# Mutating a minibinder against a 3-hydroxyacyl-ACP dehydratase

The surface covered by the binder took in an exposed strand edge, the side of a helix and the surrounding loops of a 3-hydroxyacyl-ACP dehydratase from Flavobacteriaceae. All structures and binding changes described here were computed, and none was observed experimentally.

Target sequence: MKIPITNLADLKKLLPHREPMMMVDSLLDFSEGKATVGFTILKDNLFVANNEFSETGLIEHMAQAAALYTGYKNYADNLPAKEGFIASIKTVSIQHLPKVNAYLKTEVAIVYELMHLTTVKLSIFNGNFEIANAEMNLMLNVS

Starting binder, 65 residues: HLEMSIDFPNLIPEPLAGLIVLLYLQGADPELIKFVERIGKQQYPDYKSIRVWEKDGDIYVEMER

The binder's N-terminal stretch ran along target residues Gly84 to Ile94, making backbone hydrogen bonds. Its first helix lay by the target's Thr56, Ile59 and Glu60, and its second faced the loops bearing target Met21 and Leu46. Every mutation was made in the binder, on the running best.

## Step 1

With arginine in place of Met4, isoleucine in place of Glu14 and methionine in place of Gln43, predicted binding was about unchanged, and the starting design remained the running best. Ile14 added nonpolar contacts with target Ala67 and Leu138. Arg4 gained a backbone hydrogen bond to target Thr91 but stopped packing against Val92. Met43 moved to target Pro16 and His17, giving up the glutamine's hydrogen bond to the target's Arg18 backbone, and the first helix lost its bonds to target Glu60. Gains and losses may have cancelled.

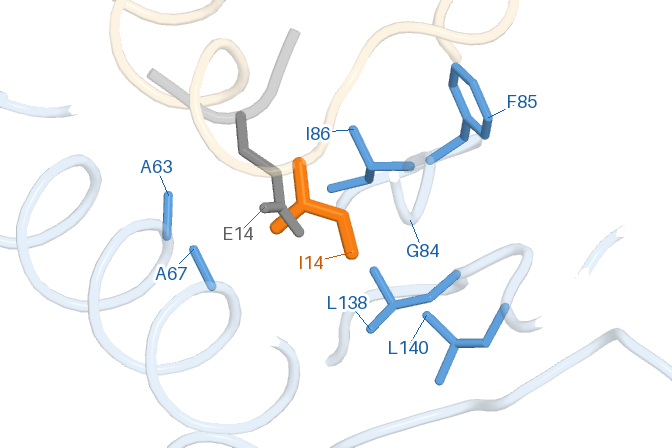
Isoleucine in place of Glu14 near target Ala67, Phe85, Ile86 and Leu138, with the old side chain gray, the new one orange and target residues blue. Each close-up shows one of several predicted models, with close polar atoms joined by dashes; the text goes by what most predictions agree on, which may be fewer bonds.

## Step 2

Glycine in place of His1 was expected to enhance affinity, and this became the running best. The histidine had rested against target Gln95, whereas the glycine only grazed Ile94. The contacts did not explain the gain, though they suggested that the terminal side chain was dispensable.

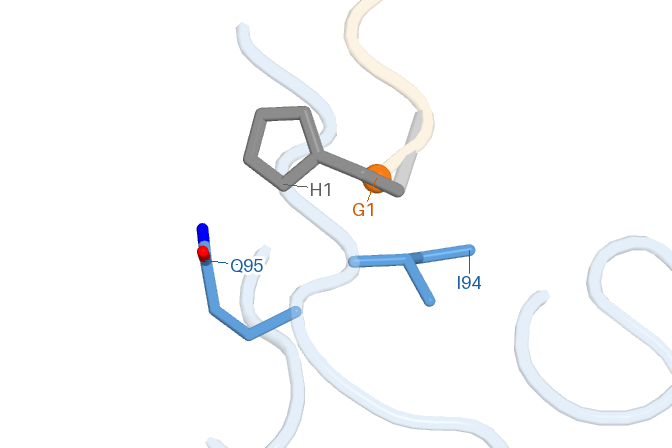
Glycine in place of His1, beside target Ile94 and Gln95.

## Step 3

Histidine in place of Asp7, valine in place of Leu22 and leucine in place of Ile39 were together predicted to weaken binding greatly, and were discarded. The variant could not be placed reliably on the target. Asp7 had formed a salt bridge with target Lys90, Leu22 had covered target Thr56, and Ile39 had met target Pro20 and Met21. Removing the charge or reshaping either hydrophobic contact could have been responsible.

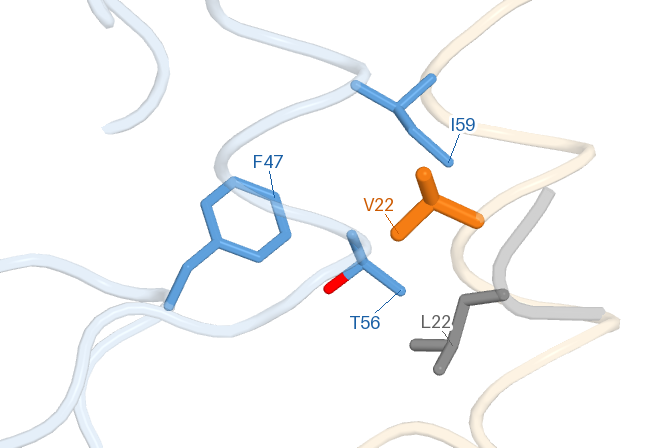
Valine in place of Leu22, with target Phe47, Thr56 and Ile59.

## Step 4

Tyrosine in place of Leu11, phenylalanine in place of Leu22 and isoleucine in place of Leu25 were expected to hurt badly, so the running best stood. Tyr11 kept the leucine's target partners, Phe85, Ala87 and Met139, but Phe22 only brushed target Thr56, and Ile25 remained peripheral. Binder Ala17, Leu19 and Val21 lost their respective contacts with target Glu60, Phe47 and Thr56, suggesting that the first helix sat less snugly.

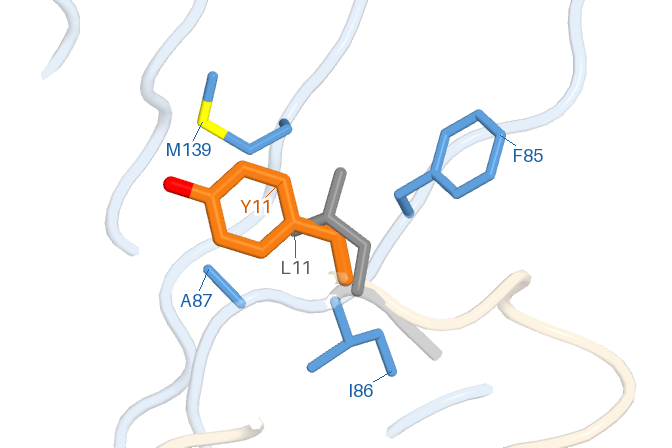
Tyrosine in place of Leu11, among target Phe85, Ile86, Ala87 and Met139.

## Step 5

Predicted binding was sharply reduced by serine in place of Asp7 and glutamate in place of both Gln43 and Tyr44, and none was kept. No dependable bound structure emerged. Serine could not reproduce the salt bridge to target Lys90, and Gln43 had been lodged against target Arg18 and Met21. Tyr44 had lain against target Glu83, so an acid there may have been repelled.

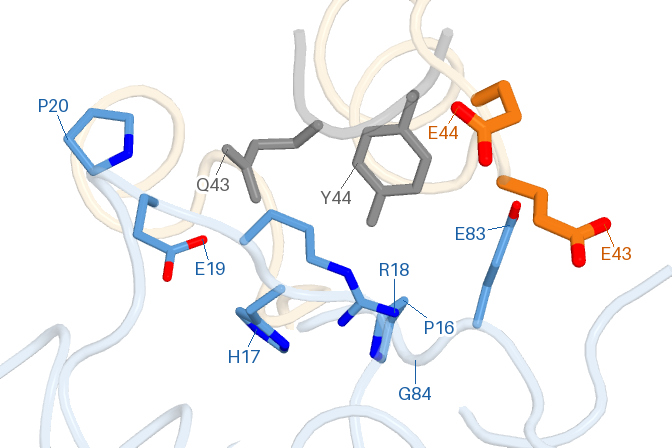
Glutamate in place of Gln43 and Tyr44, overlaid on the earlier design's pose near target Arg18, Glu19 and Glu83.

## Step 6

Lysine in place of Glu14, asparagine in place of Gln42 and leucine in place of Gln43 were predicted to be very harmful and were dropped. Lys14 actually gained contacts, reaching target Ala67 and Leu138 and hydrogen bonding to Thr70, but it may have paid for bringing a charged tip into largely nonpolar surroundings. Asn42 made no lasting contact, and Leu43 lost both the bond to the target's Arg18 backbone and the packing against Met21. Both binder helices also shed other contacts.

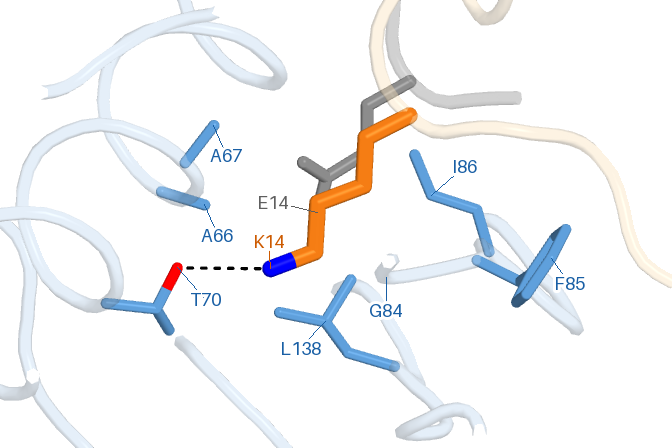
Lysine in place of Glu14, with target Ala67, Thr70, Ile86 and Leu138.

## Step 7

The combination of glycine in place of Ser5, arginine in place of Glu14 and alanine in place of Leu16 was expected to reduce affinity severely, leaving the running best as it was. Its position on the target was uncertain. Ser5 had hydrogen bonded to the target's Thr91 backbone, which a glycine has no side chain to do, while Leu16 had scarcely reached target Glu60. Arginine, like lysine, may have been too long and charged for the site beside target Phe85 and Ile86.

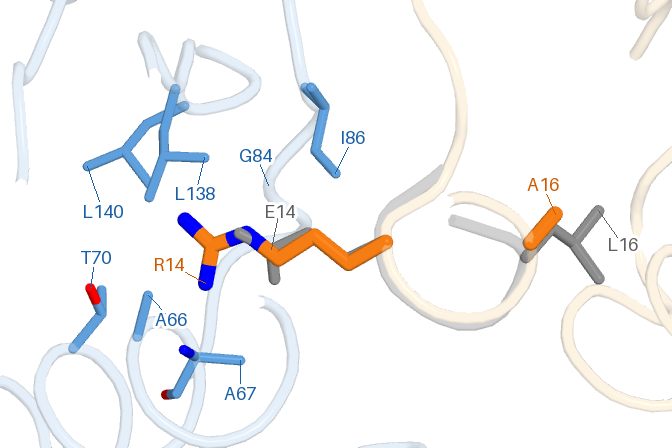
Arginine in place of Glu14 and alanine in place of Leu16, with target Ala67, Thr70, Ile86 and Leu138.

## Step 8

Tryptophan in place of Ile6 was predicted to be harmless, but offered no clear advantage and was not adopted. It preserved the backbone hydrogen bond to target Ile89 and added packing against Ile59 and Ile89. There was apparently room for a large ring, but filling it earned little.

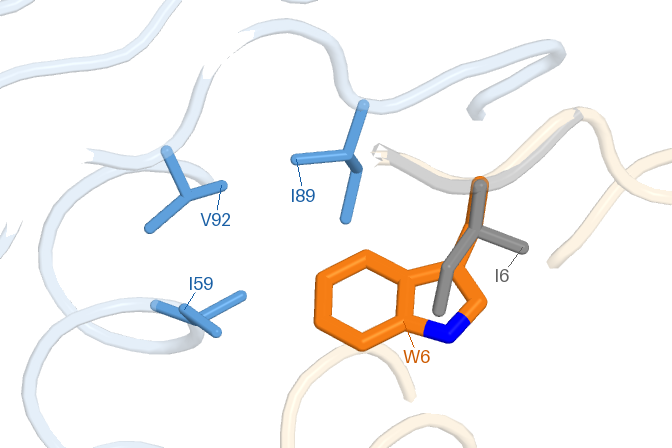
Tryptophan in place of Ile6, near target Ile59, Ile89 and Val92.

## Step 9

Glutamine in place of Leu2, histidine in place of Phe35 and arginine in place of Gln43 were predicted to weaken binding substantially and went no further. Gln2 retained the backbone bond to target Ile94 but lost the leucine's packing against Glu55 and Ile94. His35 fell away from target Leu46, and Arg43 kept target Met21 while losing Arg18. The first helix lost contacts too. Making two hydrophobic positions polar was a plausible cause, though neither was tested alone.

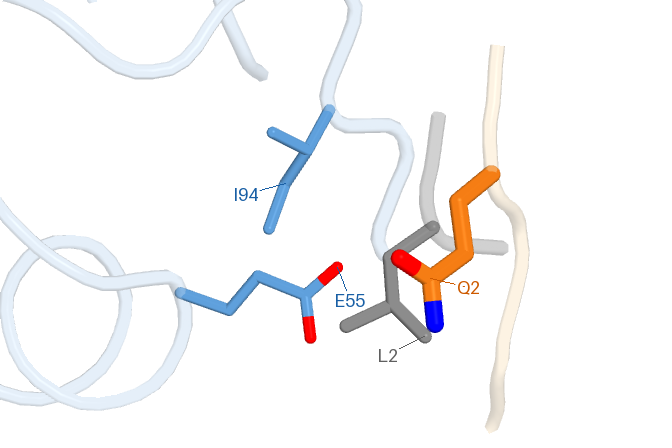
Glutamine in place of Leu2, beside target Glu55 and Ile94.

## Step 10

Histidine in place of Phe8 was expected to reduce affinity drastically and was rejected. The phenylalanine had lain across target Ile86, Ala87, Ser88 and Ile89, with its backbone bonded to Ala87. This one mutation left the complex without a trustworthy arrangement. A smaller, more polar ring presumably could not replace the hydrophobic cover over the two isoleucines.

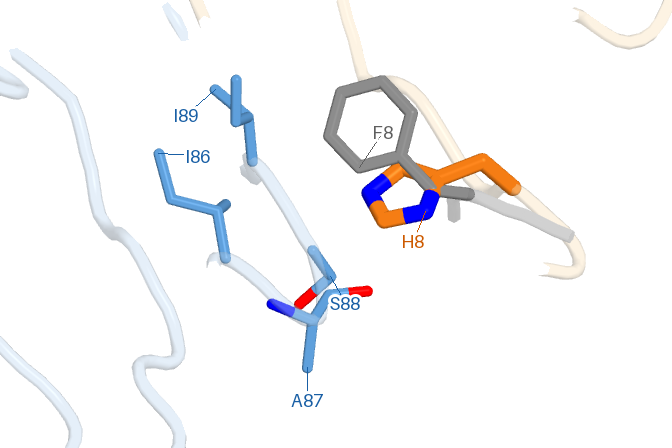
Histidine in place of Phe8, with target Ile86, Ala87, Ser88 and Ile89.

## Step 11

With alanine in place of Ser5, leucine in place of Ile12 and glycine in place of Ala17, predicted binding was greatly reduced, and the running best was retained. The binder's placement was doubtful, so the reasons were conjectural. Alanine lacked the serine's hydroxyl, and leucine changed the branching of a residue that had both packed against and backbone-bonded to target Ile86. Glycine may have loosened the helix where it met target Glu60.

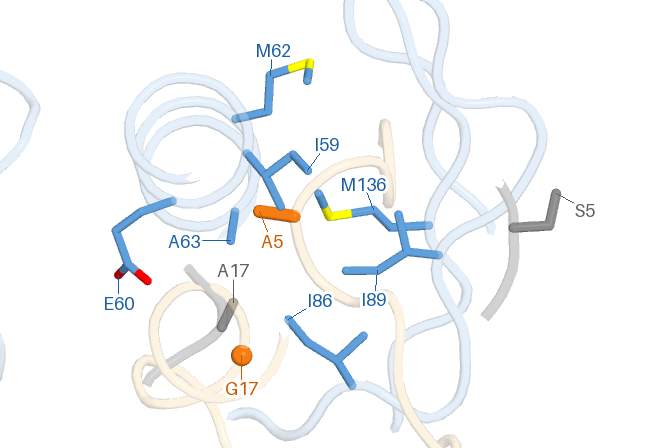
Alanine in place of Ser5 and glycine in place of Ala17, superposed on the earlier design's pose near target Glu60, Ile86 and Ile89.

## Step 12

Histidine in place of Phe8, glutamate in place of Ala17 and arginine in place of Gln43 were expected to hurt severely and were set aside. No reliable complex resulted. Glu17 would have brought a negative charge close to target Glu60, but His8 had already been damaging alone, so little could be learned about its companions.

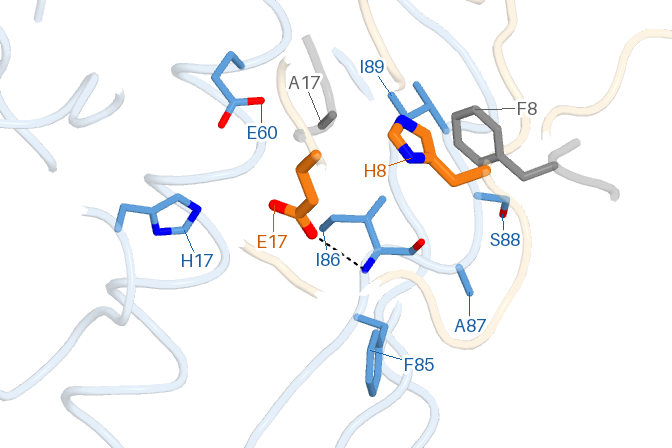
Histidine in place of Phe8 and glutamate in place of Ala17, with target His17, Glu60, Ile86 and Ile89.

## Step 13

Arginine in place of Glu3, lysine in place of Phe8 and leucine in place of Ile12 were predicted to be highly harmful, and the running best stayed. The binding geometry was again unresolved. Glu3 had only skimmed target Val92, Ser93 and Gln95. The likeliest culprit was Lys8, which put a charge where the phenyl ring had covered target Ile86 and Ile89, although Leu12 may have contributed.

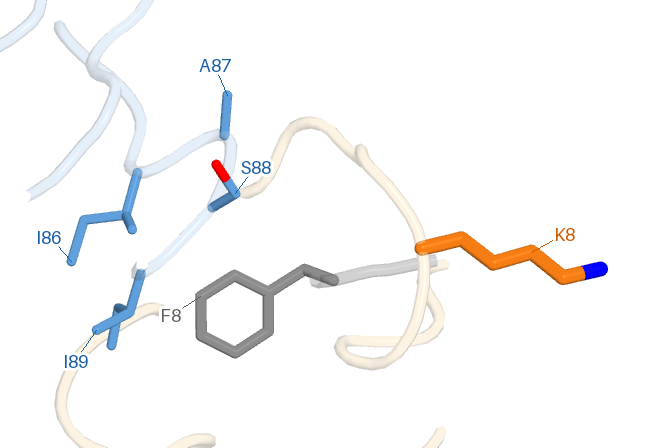
Lysine in place of Phe8, near target Ile86, Ala87, Ser88 and Ile89.

## Step 14

Predicted binding was much reduced with tryptophan in place of Leu11 and asparagine in place of both Pro15 and Gly18, so these were abandoned. The variant found no convincing position. Tryptophan may have crowded the leucine's site by target Phe85 and Met139. Pro15 had rested against target His17, and Gly18 had offered its backbone to target Glu60, a close approach that might leave little room for a side chain.

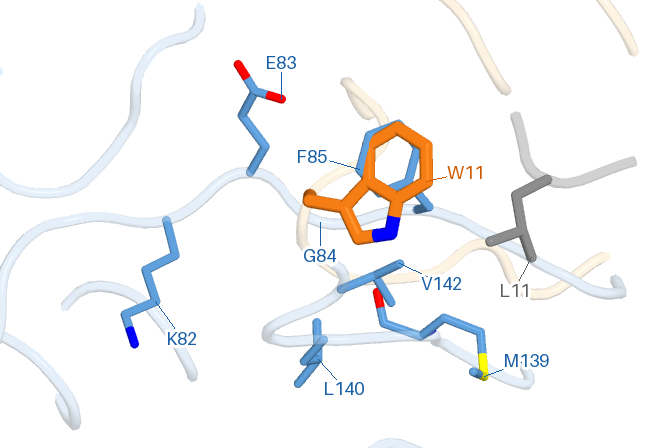
Tryptophan in place of Leu11, laid over the earlier design's pose beside target Gly84, Phe85, Met139 and Leu140.

## Step 15

Methionine in place of Leu11 was predicted to weaken binding and was not carried forward. It kept target Phe85, Ala87 and Met139 and added Ile86, while binder Tyr47 stopped packing against target Glu83. These contacts gave no clear explanation. Taken with the tyrosine and tryptophan variants, the result suggested a preference for leucine's compact, branched shape.

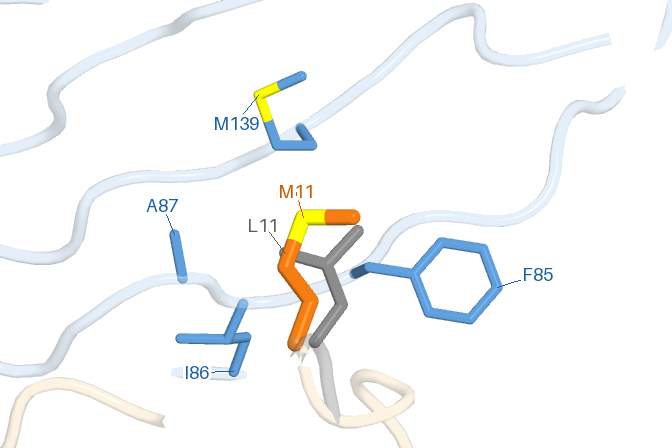
Methionine in place of Leu11, among target Phe85, Ile86, Ala87 and Met139.

## Step 16

Leucine in place of Met4, isoleucine in place of Ala17 and proline in place of Ala28 were predicted to strengthen binding, and all three entered the running best. Leu4 kept its hold on target Val92 and also reached Ile89. Ile17 retained the backbone bond to target Glu60 and added packing against Glu60 and Ile86, while position 28 stayed off the interface. Binder Ser5 shifted its hydrogen bonding to the backbone of target Ile89 and Lys90, and Asp7 lost its salt bridge. Better hydrophobic packing may have outweighed that loss, though no single mutation could be credited.

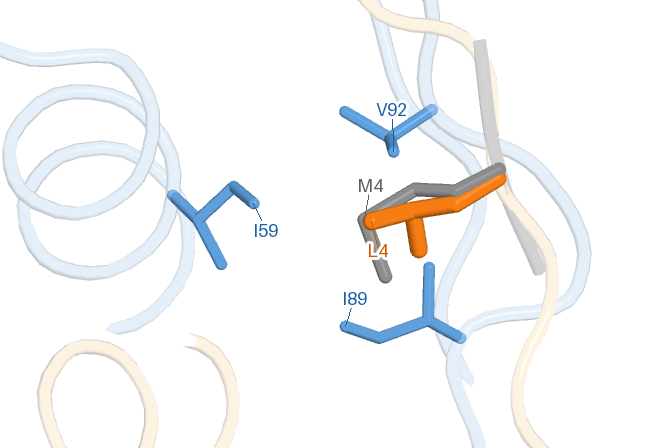
Leucine in place of Met4, with target Ile59, Ile89 and Val92.

## Step 17

Glycine in place of Pro9, isoleucine in place of Glu14 and alanine in place of Ile17 were expected to help, and together gave the new running best. Ile14 met Ala63, Gln64 and Ala67 of the target helix, losing contact with Ile86 but keeping the backbone bond to Gly84. The restored Ala17 still bonded to target Glu60, and binder Ile12 regained its packing against target Ile86. Gly9 made no consistent contact, and binder Tyr47 and Arg65 lost their packing and salt bridge, respectively, with target Glu83. An uncharged residue probably suited position 14, but it had brought no net gain in step 1, so context may have mattered.

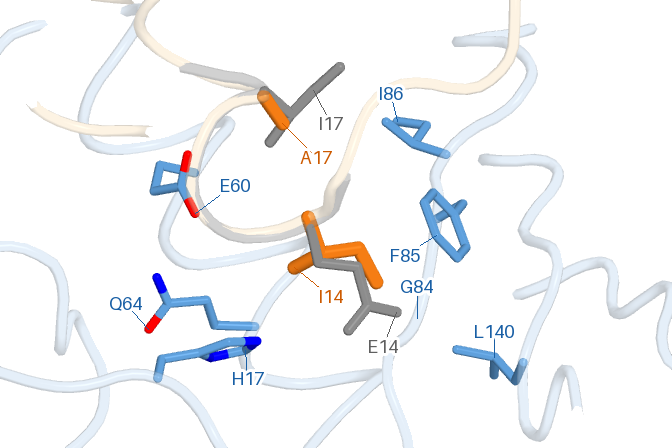
Isoleucine in place of Glu14 and alanine in place of Ile17, near target Glu60, Gln64, Phe85 and Ile86.

## The overall best design

The design from step 17 was the overall best, with a confidently modelled interface and predicted binding greatly improved over the start. It differed from the starting binder at Gly1, Leu4, Gly9, Ile14 and Pro28.

Final sequence: GLELSIDFGNLIPIPLAGLIVLLYLQGPDPELIKFVERIGKQQYPDYKSIRVWEKDGDIYVEMER

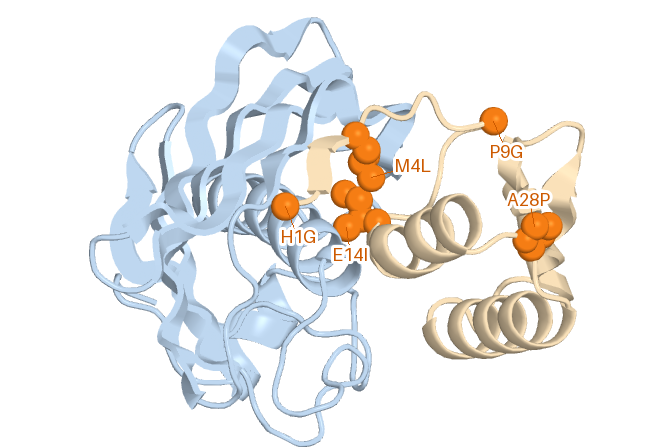
The whole final complex, with the target pale blue, the binder pale orange and side chains that differ from the start shown as orange spheres.

## What the target wants from a binder

The predictions favored backbone pairing along the target's strand edge, through binder positions 2, 4, 6, 8, 12 and 14, backed by well-fitted hydrophobic side chains. The clearest preferences were phenylalanine at 8, over target Ile86 and Ile89, and leucine at 11, against target Phe85 and Met139. Leucine at 2 and 4 and isoleucine at 12 and 14 were supported less directly, having changed only alongside other mutations. Position 1 did better without a side chain, and position 6 accepted extra bulk without benefit.

In the best design, binder Ala17 and Gly18 presented their backbone to target Glu60, while Leu19, Val21, Leu22, Phe35 and Ile39 covered the patch formed by target Met21, Leu46, Phe47, Thr56 and Ile59. Binder Ser5 and Gln43 supplied hydrogen bonds to the target backbone, although methionine at 43 was tolerated in one combination. The salt bridges to target Lys90 and Glu83 appeared dispensable.

The predictions argued against polar or charged residues at position 8 and longer or bulkier ones at 11. Less certainly, they disfavored basic residues at 14, polar ones at 2 and 35, and an acid at 44 facing target Glu83.